User: The target is a Trm112 family protein from Gammaproteobacteria.

Target sequence: MDRKLLEILRCPITKQPLKLLDSTHLETLNRLISEGEMCWADGTAVTEPITEALVTDNQTTIYEVEDGIPVMLEDRSLAADLIFSQ

Starting nanobody, numbered sequentially along the chain: QVQLQESGGGLVQAGGSLRLSCAASGRTFSLYIIGWFRQAPGKEREFVTAINRIGTNTNYADSVKGRFTISRDNAKNTAYLQMNSLKPEDTAVYYCAGGHSPNFTDENKYHYWGQGTQVTVSS

All structures and binding outcomes here are predictions from modeled complexes, not measurements.

What does L31→K/S101→M in the binder do to binding?

Expert: It is predicted to weaken binding sharply. In CDR1, L31 rests against the target's T60 and A79, while S101 in CDR3 only grazes target G36, E37 and C39. The mutant has no reliable pose, so its contacts are unknown. A charged lysine may suit that small, uncharged patch poorly, but methionine could also be responsible. The starting design remains the parent.

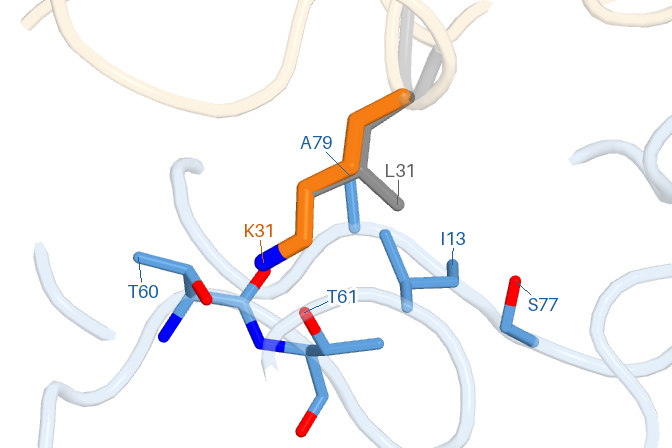
L31→K is laid onto the parent's pose near target T60, T61 and A79, with the old side chain gray, the new one orange and target residues blue. Only one of the repeated predictions is pictured each time, with dashes for its possible hydrogen bonds; the text follows the consensus of the predictions, so the two can differ.

User: Does the L31→V/P102→A mutant outperform the parent at binding?

Expert: No, it is predicted to fall far short. V31 keeps target A79 but no longer reaches T60. In CDR3, P102 lies across the target loop from G36 to C39 and against A45, whereas alanine meets only T44 and A45. Binder K109 also stops packing against target E37. Both side chains shrink, and new contacts from binder I54 and S101 apparently cannot compensate.

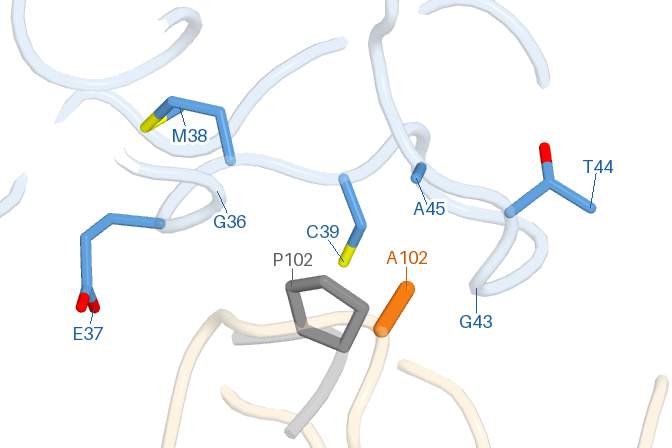
P102→A is shown with target G36 to C39, T44 and A45.

User: Does I33→V/N57→T weaken binding?

Expert: No, it is predicted to strengthen it. I33 in CDR1 packs against target C39, which valine only brushes. In CDR2, position 57 skims target D42 as either residue. These contacts don't explain the gain, and neither mutation can be credited alone. Both carry into the new parent.

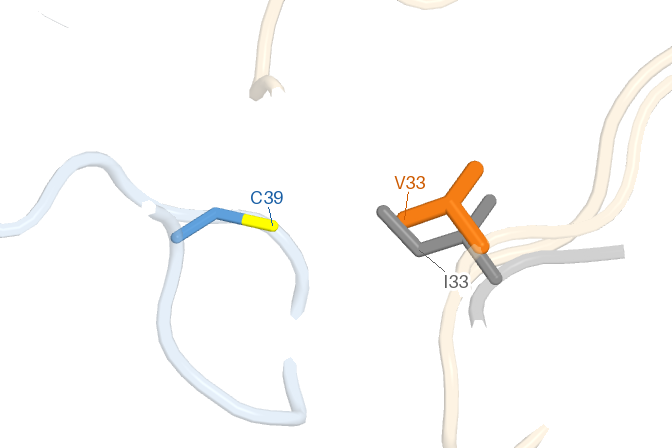
I33→V is shown beside target C39.

User: Should R53→Y/P102→S be considered a gain-of-binding mutant?

Expert: No, the models predict a large loss. R53 in CDR2 hydrogen-bonds to both the backbone and side chain of target S77. Tyrosine keeps the backbone bond to target A41 and packs against E74, but gives up the S77 bonds. S102 retains target A45 and loses C39. The pose shifts, with binder Y32 trading its hydrogen bond to target D81 for one to S77. Either mutation could be unsettling the fit.

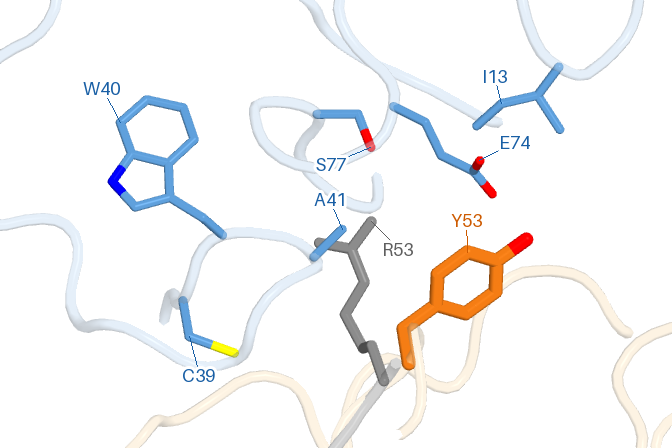
R53→Y is shown with target A41, E74 and S77.

User: Predict the consequence of T28→S/H111→Y for target engagement.

Expert: Probably much weaker engagement. T28 in CDR1 lightly touches target I13 and T14 in this parent, while serine makes no lasting contact. In CDR3, position 111 leans on target L82 as histidine or tyrosine. Binder R27 leaves target Q59 and T60 for a salt bridge with D81, and binder L31 loses target A79. That suggests CDR1 is displaced, though by which mutation is unclear.

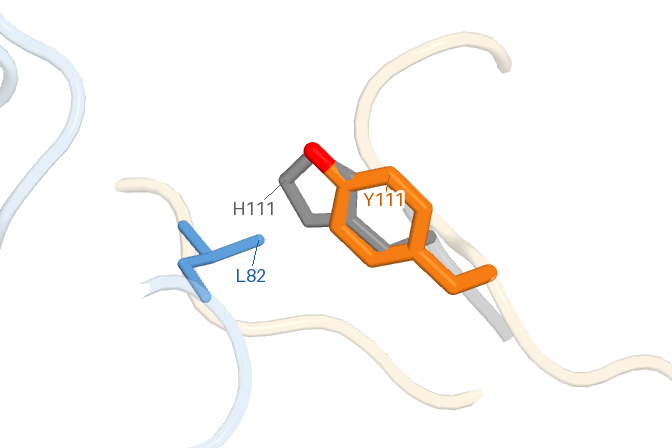
H111→Y is shown beside target L82.

User: Tell me if P102→F/K109→I compromises binding.

Expert: Yes, predicted binding is severely compromised. P102 sits against target C39 and A45, and K109, also in CDR3, forms a salt bridge with target E37. No dependable pose emerges for the mutant. Isoleucine cannot pair with an acid, and phenylalanine replaces a compact, loop-stiffening ring with a bulky one, so both are plausible causes.

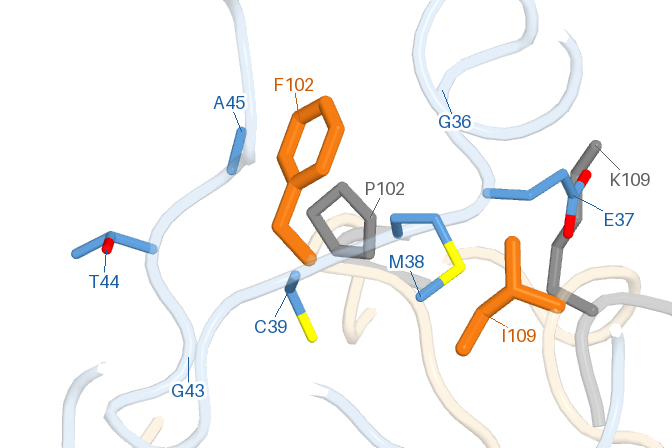
P102→F/K109→I is shown with target E37, C39 and A45.

User: What does H100→V do to binding?

Expert: It is predicted to strengthen binding. H100 in CDR3 packs against target A79 and L82 and hydrogen-bonds to D81 and, through its backbone, to C39. Valine keeps the packing without those bonds. A compact hydrophobic side chain seems to suit the alanine and leucine better, perhaps because histidine's bonds do not repay the cost of shedding water. V100 joins the parent.

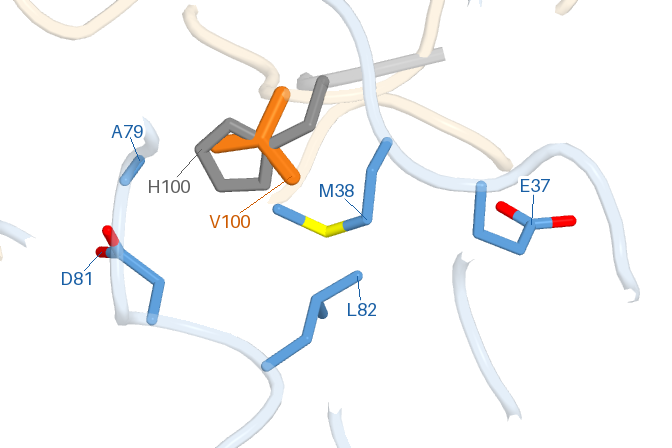
H100→V is shown with target A79, D81 and L82.

User: Does T57→N/V100→H outperform the parent at binding?

Expert: No, it underperforms in the predictions. Both mutations restore starting residues. Position 57 still only skims target D42. H100 recovers its hydrogen bonds to target C39 and D81, while binder Y32 stops packing against D81. This agrees with a preference for valine at 100, although N57 may contribute.

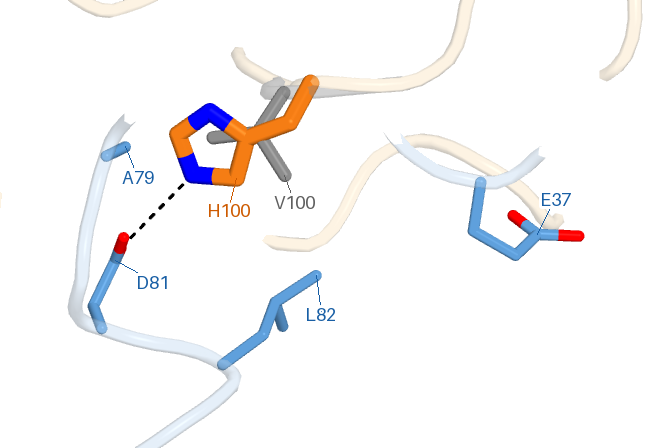
V100→H is shown with target A79, D81 and L82.

User: Does V33→A/P102→F weaken binding?

Expert: Yes, the predicted weakening is large. Alanine gives up V33's faint contact with target C39. F102 meets target G36, C39 and A45 but misses E37 and M38, which proline covers, and binder K109 no longer packs against E37. A larger ring apparently fits this loop less well, though A33 may share the blame.

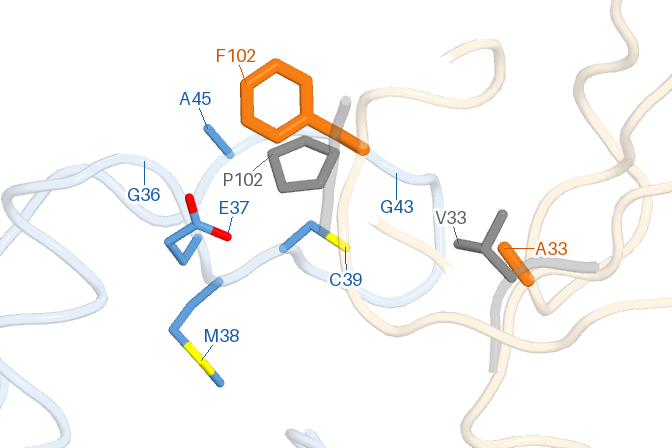
V33→A/P102→F is shown with target G36 to C39 and A45.

User: Should S101→N be considered a gain-of-binding mutant?

Expert: No, it is predicted to lose binding. Serine only grazes target G36, E37 and C39, whereas asparagine packs against E37 and hydrogen-bonds to it. Binder K109 loses its own packing on that glutamate, so the new bond may come at the expense of a more useful contact.

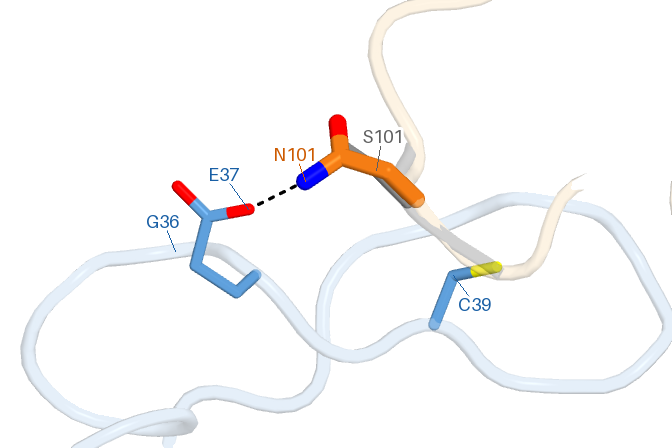
S101→N is shown with target G36, E37 and C39.

User: Predict the consequence of G99→S/Y112→I for target engagement.

Expert: Probably stronger engagement. Both positions are in CDR3, and 99 has no persistent target contact either way. Y112 packs against and hydrogen-bonds to target D81, which isoleucine hardly reaches. Binder H111 now bonds to D81 instead. Binder V100 gains a backbone bond to target C39, and Y32 takes over its packing against A79. Serine may stiffen the loop, or isoleucine may let its neighbors settle. Both carry into the new parent.

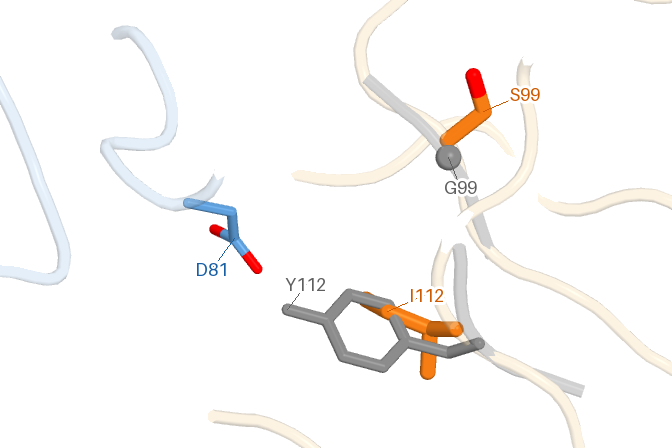
G99→S/Y112→I is shown with target D81.

User: Tell me if T28→S compromises binding.

Expert: Yes, predicted binding suffers. In this parent T28 packs against target T60, while serine just brushes I13 and T14. Binder L31 also loses target T61, and Y32 loses A79. Threonine's methyl group probably helps seat CDR1, which could explain part of the loss with T28→S/H111→Y.

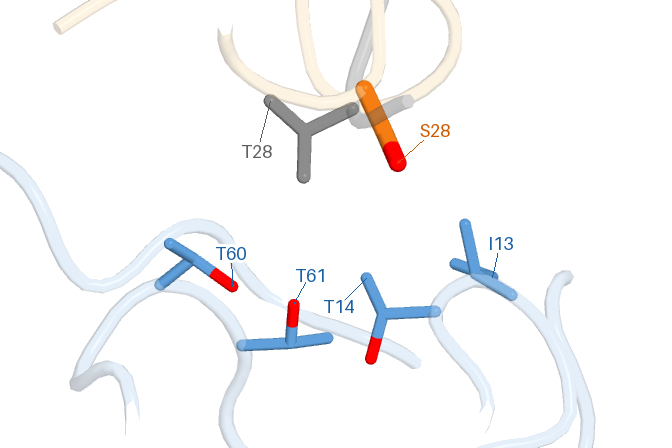
T28→S is shown with target I13, T14, T60 and T61.

User: What does S30→R/R53→F do to binding?

Expert: It is expected to weaken binding greatly. S30 in CDR1 hydrogen-bonds to target E74 on a helix, and R53 bonds to target A41, S77 and the E74 backbone. The mutant's pose is too uncertain to read. Phenylalanine has no side-chain hydrogen-bond donors, and arginine at 30 may be too long for the site despite its complementary charge.

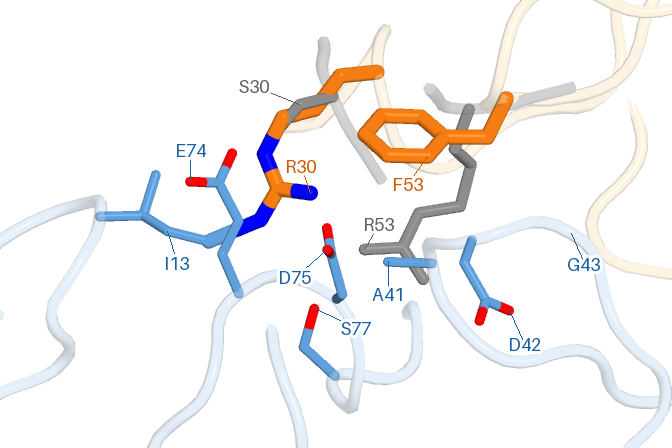
S30→R/R53→F is shown with target A41, E74 and S77.

User: Does T105→S outperform the parent at binding?

Expert: No, they are predicted to perform alike. Neither residue at this CDR3 position stays in contact with the target, so the methyl group probably matters little. The parent keeps T105.

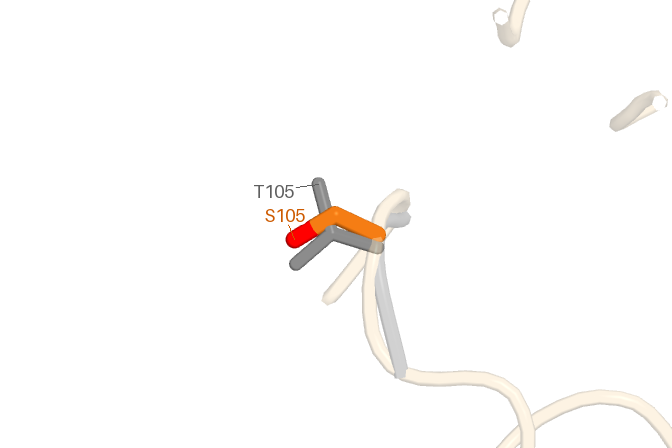
T105→S is shown with no target residue close enough to draw.

User: Does V33→Y/I54→Y weaken binding?

Expert: Yes, drastically, according to the predictions. V33 sits just within reach of target C39, and I54 in CDR2 packs against target A41 and D42. With both tyrosines, the models find no convincing pose. Either ring might crowd this target loop.

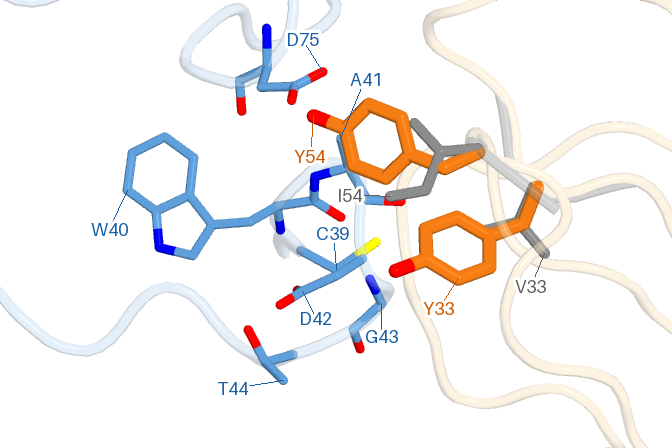
V33→Y/I54→Y is laid onto the parent's pose near target C39, A41 and D42.

User: Should R53→H be considered a gain-of-binding mutant?

Expert: No, it shows a large predicted loss. Histidine packs against target C39, A41 and G43 but forms none of arginine's hydrogen bonds to A41, E74 and S77. Binder N52 and I54 lose packing against target D42 and A41 respectively, and T28 loses target T60. This lone mutation suggests that arginine's reach and donors anchor CDR2, consistent with the mutants carrying tyrosine or phenylalanine here.

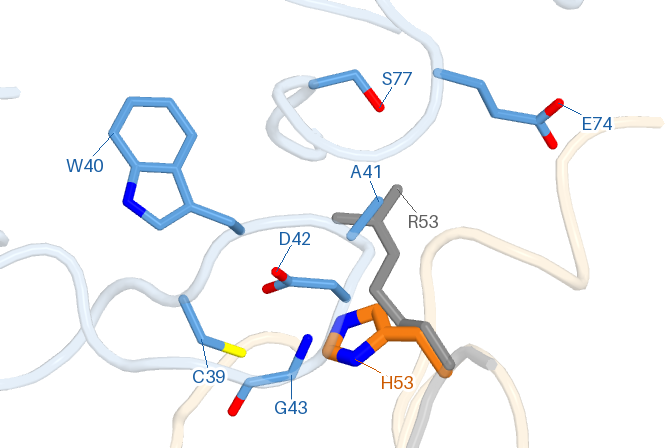
R53→H is shown with target C39, A41, G43, E74 and S77.

User: Which design is best overall?

Expert: The one carrying I33→V/N57→T/G99→S/H100→V/Y112→I, which is predicted to bind far better than the start and has a confidently modeled interface.

Its sequence is: QVQLQESGGGLVQAGGSLRLSCAASGRTFSLYVIGWFRQAPGKEREFVTAINRIGTTTNYADSVKGRFTISRDNAKNTAYLQMNSLKPEDTAVYYCAGSVSPNFTDENKYHIWGQGTQVTVSS

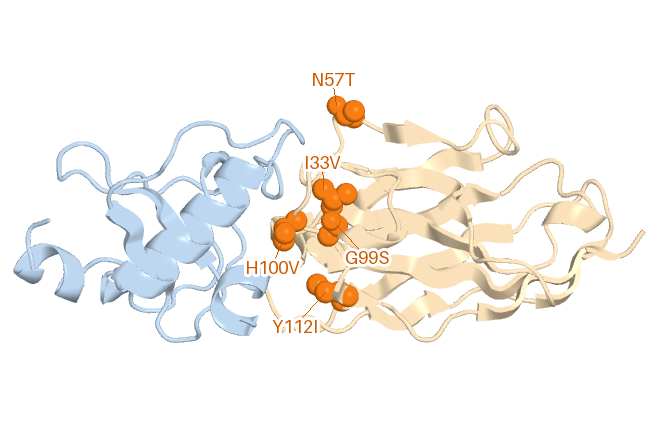
The final complex shows the target in pale blue, the binder in pale orange and the side chains that differ from the start as orange spheres.

User: What does this target want from a binder?

Expert: The predictions favor arginine at binder position 53, bonding to target A41, E74 and S77, and a compact hydrophobic residue at 100 against target L82. They favor threonine at 28 against target T60, and serine over asparagine at 101. Single mutations support each of these.

Evidence from paired mutations supports keeping P102 on the target's G36 to C39 loop, K109 opposite E37, L31 against T61 and A79, S30 bonded to E74, and I54 against A41 and D42. In the best model, binder N52 also bonds to the target's D42 backbone, while Q1, Y32 and H111 bond to target D81. V33 with T57, and S99 with I112, are favored only as pairs.

The predictions argue against aromatic rings in place of R53, against replacing P102 and, less certainly, against bulky residues at 33 and 54. They also discourage judging a mutation by its hydrogen bonds alone, since H100 and N101 each offer a side-chain bond to a target acid yet fare worse than valine and serine.